# Designing a minibinder against a glycosyl transferase

This site on a Chlorovirus glycosyl transferase poses a mixed chemical problem. Its helices and loops put acidic and basic side chains right beside leucine and tyrosine, so a binder has to cover nonpolar surface while compensating for any charges it takes out of water.

Target sequence: MTSKPILKIAIRGHIRNSFSTNKLYEFLKRLTQIYDTIFYIHTWDVKQVSTSWRPMKEDPTPVTERTINAYFRDLAKNIKIIFIENESEARLCGNTEGQLASSKTPTIGWKRYIYSQLRILEHLYLVAKDENEFLLNTRFDLFSNSYVFPMEEVIRFVVKSRARPNLRENVFMRDGMYCGVDNILAGTIKSNYMLVEILHDAIDELVDAKPDIKNPEFFFPIANELLKSGWHVGDYFRDS

Starting 70-residue helical binder: DEEDEDRLRRALHLAERIERRIERSPNGNPGDVSRLRRAAREFRAAEPTYENVDEAISDFLEVIEDVLSR

In silico complex, binder last:
Amino acid sequence: MTSKPILKIAIRGHIRNSFSTNKLYEFLKRLTQIYDTIFYIHTWDVKQVSTSWRPMKEDPTPVTERTINAYFRDLAKNIKIIFIENESEARLCGNTEGQLASSKTPTIGWKRYIYSQLRILEHLYLVAKDENEFLLNTRFDLFSNSYVFPMEEVIRFVVKSRARPNLRENVFMRDGMYCGVDNILAGTIKSNYMLVEILHDAIDELVDAKPDIKNPEFFFPIANELLKSGWHVGDYFRDS
Amino acid sequence: DEEDEDRLRRALHLAERIERRIERSPNGNPGDVSRLRRAAREFRAAEPTYENVDEAISDFLEVIEDVLSR
Repeated sequence: MTSKPILKIAIRGHIRNSFSTNKLYEFLKRLTQIYDTIFYIHTWDVKQVSTSWRPMKEDPTPVTERTINAYFRDLAKNIKIIFIENESEARLCGNTEGQLASSKTPTIGWKRYIYSQLRILEHLYLVAKDENEFLLNTRFDLFSNSYVFPMEEVIRFVVKSRARPNLRENVFMRDGMYCGVDNILAGTIKSNYMLVEILHDAIDELVDAKPDIKNPEFFFPIANELLKSGWHVGDYFRDS
Repeated sequence: DEEDEDRLRRALHLAERIERRIERSPNGNPGDVSRLRRAAREFRAAEPTYENVDEAISDFLEVIEDVLSR
């Protein structure tokens, strides 16, 4: 209770195969042994869609609060809020056609992926008493994605990042230049929100500036460098 | 109160961003767009008179959540 430091965790995106194993549960459970954890969740009302850089089988299995609470088991009491939305009703900004930059990622799929993060971060940014409070931001399918960090390394990342938070930028886990870079990141509520705001509101402009990018995950560190340099969100959104 | 000033600044920033996102949304429902825009405008216009920041932010959030969760 009051003897453990607080850890707020935003969990976002499609569930996919996350609930097929205990890995996500085990990770979150281990965090609750260190921290007084609070979960903030956004997901979609179906388990999996086919909109991806690679072929994925559709899984229209409904996702509900019961679905999430059942997987979280004893951790369900730590969930503060659950947003569940229909993808076709999400209000996306700008272009939704084609593929993003020089990648195989459908533009609409990317924008829905970032939208999911924005929904949680708008809520947290608006209601937080301290915008500089630490926030861990992770995919649902952190341990079932195409690239997976070893669980012990992820736990070390969380502990180190929380112990020495950076107020001006987000810290990413990655292998090499960009592998896994968008899967889990740490920063303040403000720095997380500002990063995702750039990725959501300015992605069309970023793509115009960086059309040769072949892996859209790299836009995360690009946006983070803009934020780190003191660039504010309005600089890309202004009418000239 | 410095904390309250920061919370108002964040809310005003979000209100401005919502209006700009609505302007760029090609598939927005006109009624929902109008509701969000009005809520953001009213929130900004009321800034000088806020006596209860928690209530003002809660009212604004309620409209946002109602529109986005439909």

All structures and binding effects here came from computer prediction, with nothing measured in a laboratory. Each mutant was made from the working design, meaning the best binder up to that point, and all mutations were on the binder.

## L61M/V67A

This mutant's predicted binding was on par with that of the starting design. On helix 3, M61 lay against target L126 just as leucine had, while A67 made a backbone hydrogen bond to target R91, which valine had only grazed. That bond brought no evident net benefit, and neither mutation was kept.

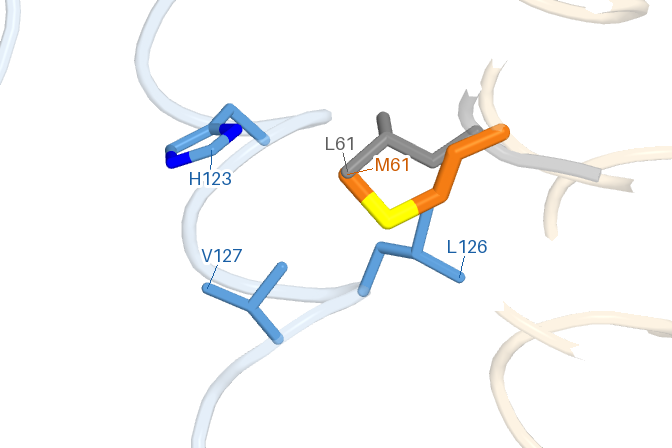
L61M is shown with the old side chain in gray, the new one in orange, and target H123, L126 and V127 in blue. These views use one predicted model apiece and draw its polar contacts as dashes; the description keeps to bonds found in a majority of the models.

## A11Y/E65W

Engagement with the target was predicted to fade. A11 on helix 1 had brushed target L126, and E65 on helix 3 had contacted target F83 and formed a salt bridge with target R119. The mutant could not be placed reliably and was dropped. Crowding by the large aromatic rings was one possible cause.

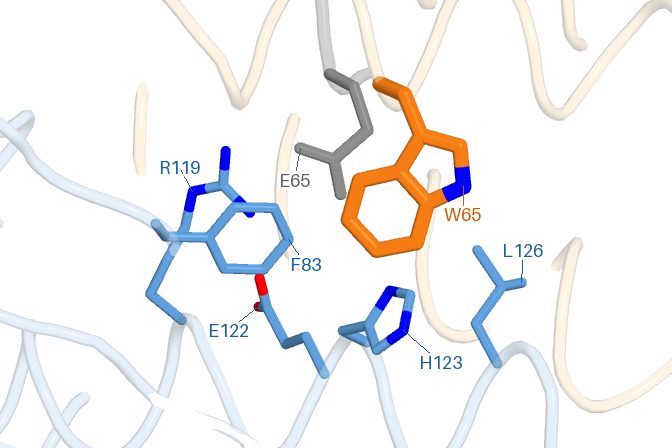
E65W is shown with target F83, R119 and H123.

## R17Y/E65R/R70K

These mutations badly hurt modelled binding. R17 on helix 1 had paired with target E197 and D201, whereas the terminal R70 had hardly reached target E89. No dependable pose emerged, but tyrosine could not have kept those salt bridges, and R65 may have repelled target R119. The working design stayed unchanged.

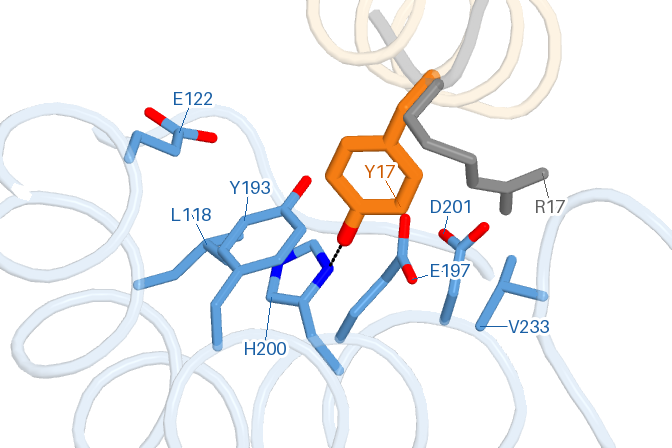
R17Y is shown with target E197, D201 and V233.

## R21K/G28L

Relative to the working design, this pair made the predicted interaction far weaker. R21 on helix 1 had bridged target E122, E197 and D201 and hydrogen-bonded to target Y193. Lysine retains the charge but lacks arginine's broad, flat array of hydrogen-bond donors. G28 had no lasting target contact, although replacing a loop glycine can strain a fold. Without a reliable pose, either explanation remained possible, and both mutations were dropped.

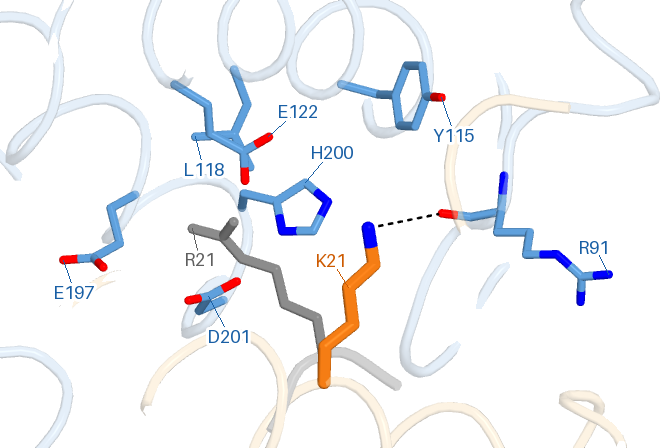
R21K is shown with target E122, E197 and D201.

## L61F/E65L

Binding was computed to be stronger than that of the working design. F61 kept the contact with target L126 and also reached target V127. L65 gave up target F83 and the R119 salt bridge to settle against L126. Binder I64 joined it there, and binder L68 gained contact with target E122.

Helix 3 probably benefited from covering this nonpolar patch more fully, though neither mutation could take the credit alone. This mutant became the working design.

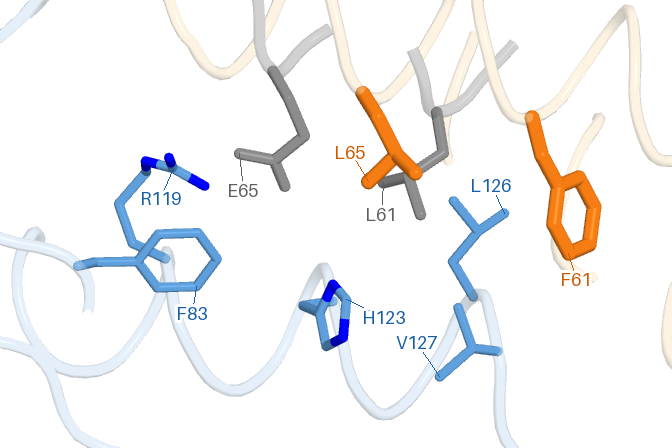
L61F/E65L is shown with target F83, R119, L126 and V127.

## R10M/R21L/L68I

Predicted engagement fell sharply, and the mutant was discarded. R10 on helix 1 had paired with target E131 and hydrogen-bonded to the target backbone at Y125 and A128, while L68 had rested against target E122. There was no trustworthy new pose, but stripping the charge from both R10 and R21 seemed a likelier cause than the change to isoleucine.

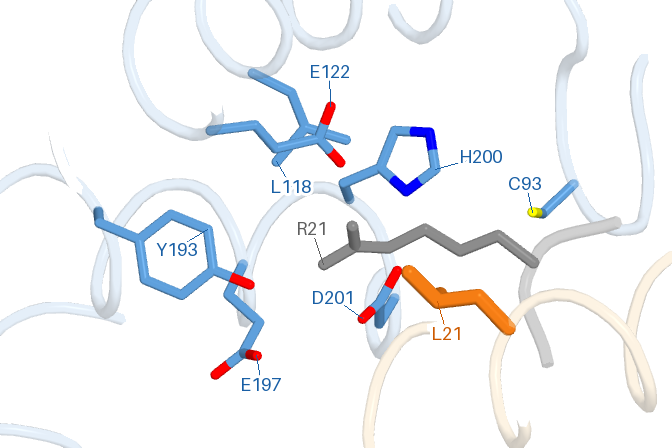
R21L, laid onto the earlier design's pose, is shown with target E122, Y193, E197 and D201.

## T49A/L68M

This change helped predicted binding, and both mutations were carried forward. Near the end of helix 3, M68 preserved the contact with target E122 and added a backbone hydrogen bond to target R119, although binder R17 lost its salt bridge to target E197. Flexible methionine may have let the helix end sit better. Position 49 on helix 2 had no persistent target contact, but an indirect contribution could not be excluded.

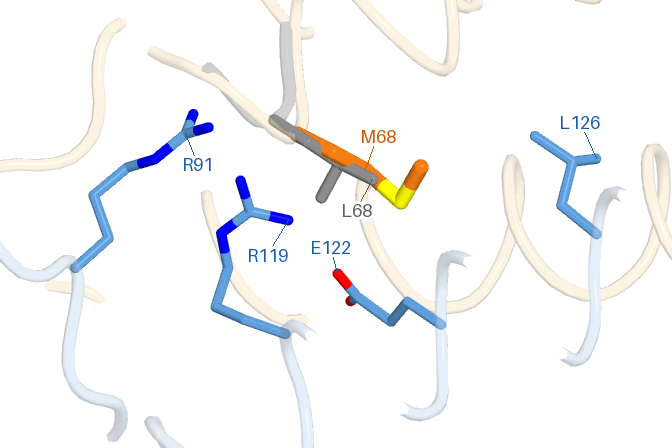
L68M is shown with target R91, R119 and E122.

## E3V/R9K/L14S

These helix 1 mutations made the modelled interaction much weaker than the working design's. L14 had nestled among target E122, Y125, L126 and Y193, R9 had paired with target E131, and E3 had just skimmed target K129. A small, polar serine would plausibly leave that largely nonpolar surface uncovered, but the mutant's placement was too uncertain to tell. It was not kept.

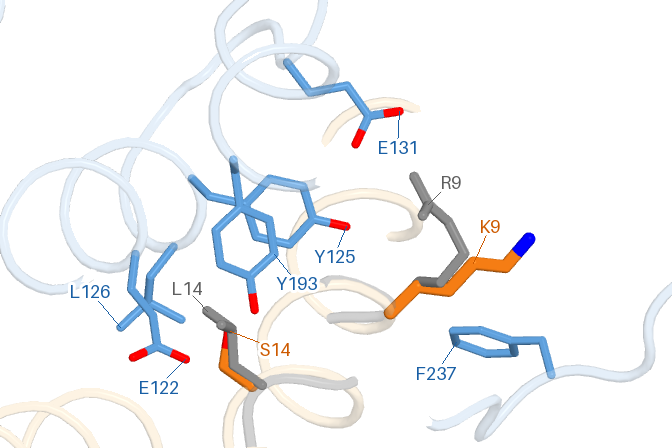
L14S and R9K are shown with target Y125, L126, E131 and Y193.

## R20K/A40S/F61Q

Here predicted binding surpassed that of the working design. Q61 still lay against target L126, as phenylalanine had, and now hydrogen-bonded to its backbone too. K20 on helix 1 came marginally within reach of target D239, while position 40 on helix 2 stayed off the interface.

Glutamine's methylene groups and terminal amide may suit a patch edge where backbone is exposed, though it was not tested alone. All three mutations entered the working design.

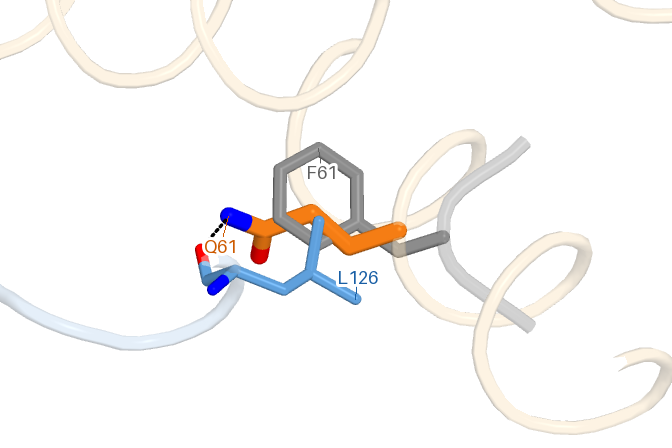
F61Q is shown with target L126.

## L14M/I18V/R21D

Engagement was expected to drop steeply. D21 lost arginine's whole network and put a negative charge near target E122, the most plausible source of trouble. M14 exchanged target Y125 for E122, and V18 lost a faint contact with E122. The binder shifted, its R17, R24 and S25 losing contacts with target V233, C93 and L92, respectively. Nothing was retained.

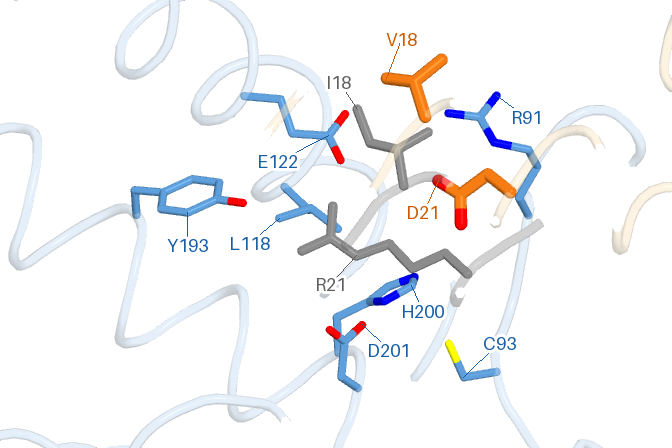
R21D and I18V are shown with target E122, Y193 and D201.

## D1S/D4Q/L65E

This combination hurt computed binding and was set aside. Binder positions 1 and 4 made no stable target contact before or after. The restored E65 touched target L126 and hydrogen-bonded to target H123, but did not recover its original salt bridge. That hydrogen bond may not have repaid the cost of holding a carboxylate against nonpolar surface.

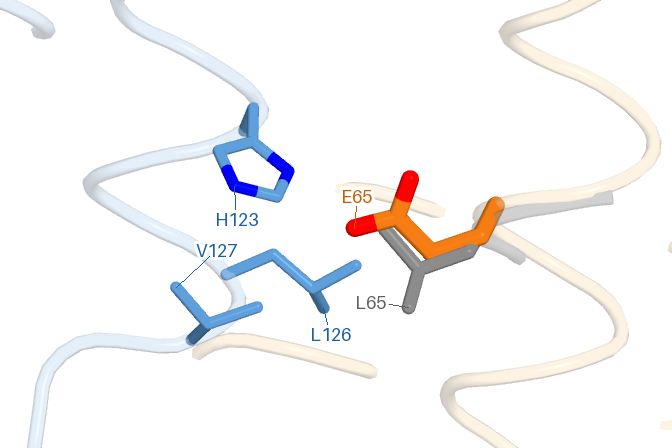
L65E is shown with target H123, L126 and V127.

## E23R/N29D

The predicted interaction became neither stronger nor weaker. Position 23 on helix 1 and position 29 in the following loop had no consistent target partner in either form, which probably explained their tolerance of altered charge. Binder R24 picked up a contact with target D239, but the working design stood.

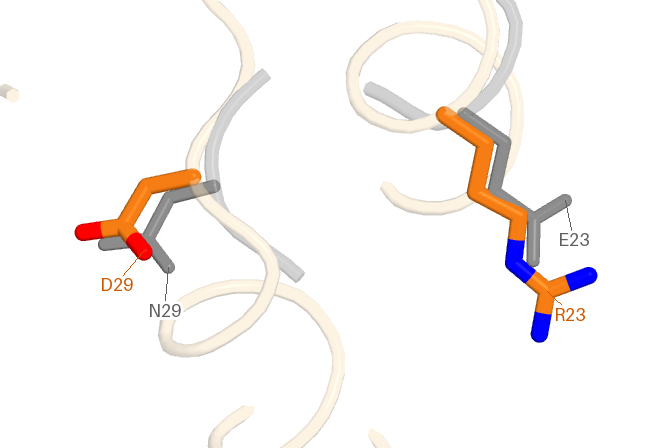
E23R/N29D is shown, with no target residue close enough to draw.

## R10K/L65M

This mutant's modelled binding was weaker than that of the working design. K10 kept the hydrogen bonds to the target backbone at Y125 and A128, but lost both packing and the salt bridge with target E131. M65 touched target L126 as leucine had. Lysine seemed unable to span all of arginine's partners, and the pair was dropped.

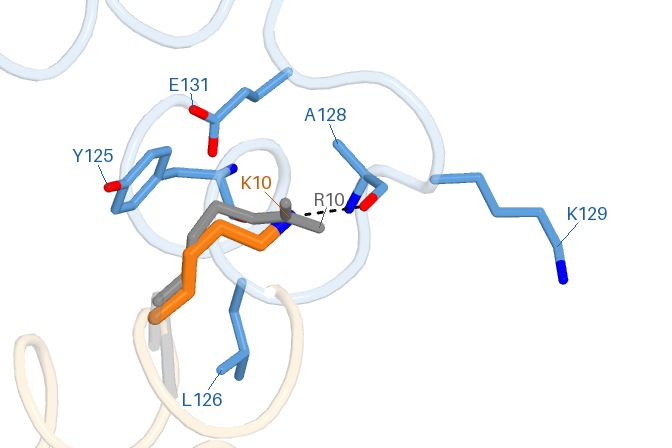
R10K is shown with target Y125, A128 and E131.

## E51D/M68F

Engagement faded in the prediction, so neither mutation was kept. F68 retained target E122, leaned on target R119 and made backbone hydrogen bonds to target R91 and R119. Loop position 51 remained out of contact. Binder D6 came near the like-charged target E131, a possible penalty, but the local contacts did not explain the decline.

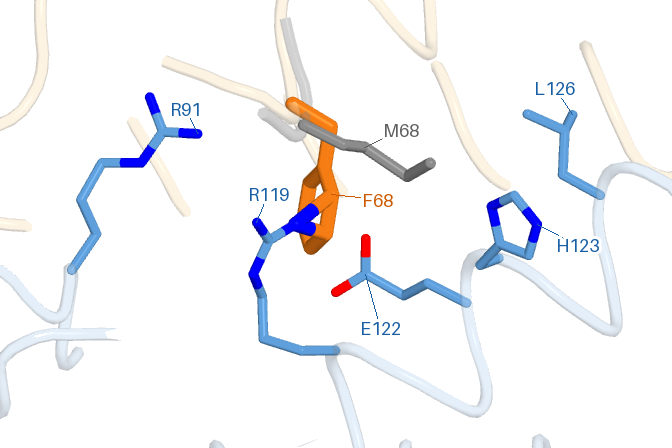
M68F is shown with target R91, R119 and E122.

## R7N/N27F

The pair hurt predicted binding and was discarded. Position 7 on helix 1 grazed target A128 either way. In the binder loop, N27 had skimmed target S88 through R91, whereas F27 pressed against R91. Other contacts appeared, including a salt bridge from binder R24 to target D204, so the interface offered no clear reason for the loss.

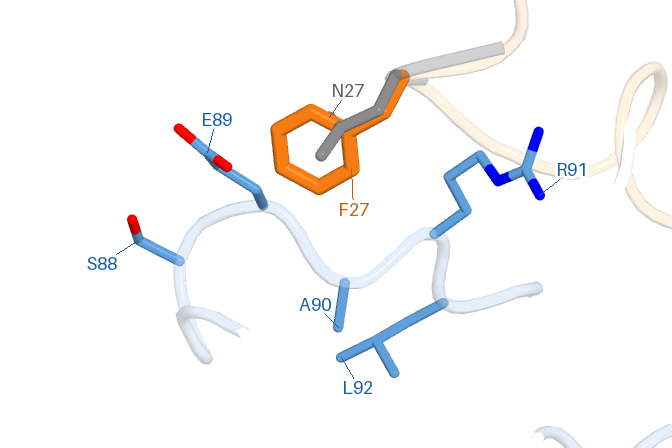
N27F is shown with target S88, E89, A90 and R91.

## R10F/L14F/I64V

Compared with the working design, the computed interaction was far weaker. F10 traded arginine's polar bonds for packing against target Y125, K190, Y193, M194 and Y236. F14 added target E122 to leucine's contacts, and V64 stayed on target L126. However, the binder moved, and its R21 lost bonds to target Y193 and E197. The added aromatic packing apparently could not replace the polar anchoring, and the mutant was rejected.

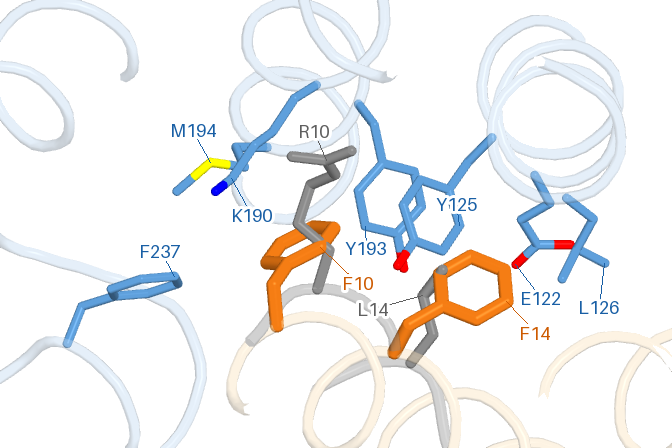
R10F/L14F is shown with target Y125, Y193 and M194, with the old binder laid onto the new pose.

## R10K/H13N/I64P

Predicted binding fell far below that of the working design, which was retained. H13 on helix 1 had touched target M194 and hydrogen-bonded to target E197, and I64 had covered target L126. No pose was convincing. Proline could have disrupted helix 3, while the shorter K10 and N13 may have fallen short of their acidic partners.

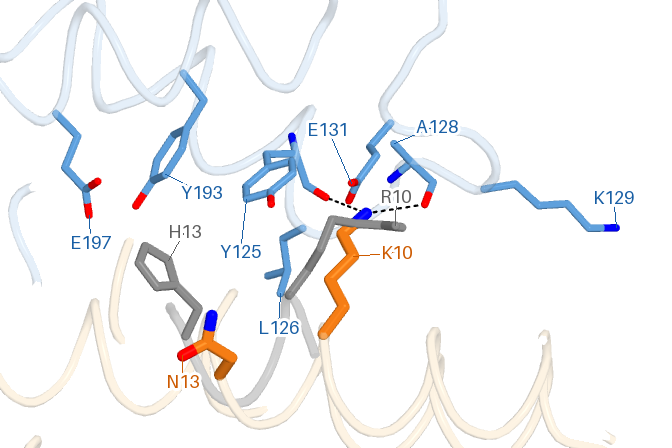
R10K/H13N is shown with target Y125, E131 and E197.

## L14Y/E16V/Q61M

Modelled engagement declined severely, and this mutant was dropped. Its placement was uncertain, but tyrosine may have been too bulky where L14 had met target Y125, L126 and Y193. Methionine also lacks the amide with which Q61 could bond to the target backbone. E16 on helix 1 had made no regular contact.

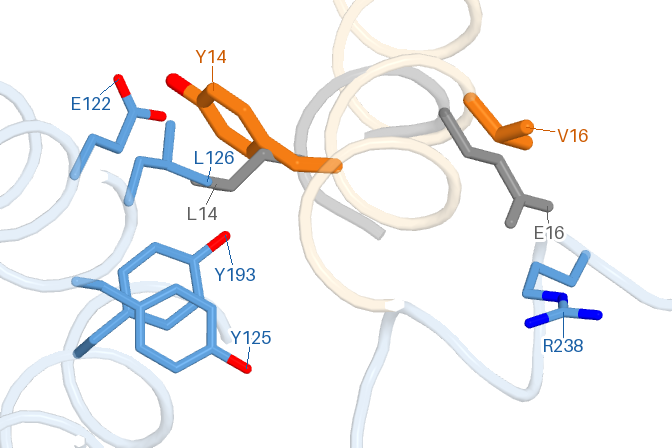
L14Y/E16V is shown with target Y125, L126 and Y193.

## The final design: R20K/A40S/T49A/L61Q/E65L/L68M

The best design overall came from the R20K/A40S/F61Q step. It was predicted to bind far better than the starting design, with a confidently modelled interface.

Final sequence: DEEDEDRLRRALHLAERIEKRIERSPNGNPGDVSRLRRASREFRAAEPAYENVDEAISDFQEVILDVMSR

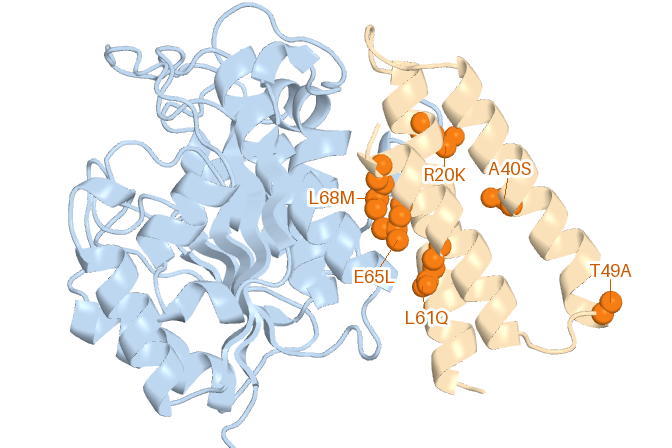
The final complex is shown with the target in pale blue, the binder in pale orange, and side chains that differ from the start as orange spheres.

## What this target wants from a binder

On helix 1, the predictions favored arginines facing the target's acids: R21 among target E122, E197 and D201, R17 beside target D201, and R10 linking target E131 to nearby backbone. Between them, binder H13 supplied a hydrogen bond and L14 a medium-sized nonpolar side chain against target Y125, L126 and Y193. Every mutant that altered one of these binder positions fared worse, although each carried other mutations too.

On helix 3, they favored covering target L126 with aliphatic I64 and L65, flanked by a hydrogen-bonding glutamine at 61 and a flexible methionine at 68.

The predictions argued against negative charge at binder positions 21 and 65, lysine in place of R10 or R21, small polar or aromatic residues at 14, and proline within helix 3. Extra contacts alone were a poor guide, since several mutants with new phenylalanines gained them and still lost predicted binding strength.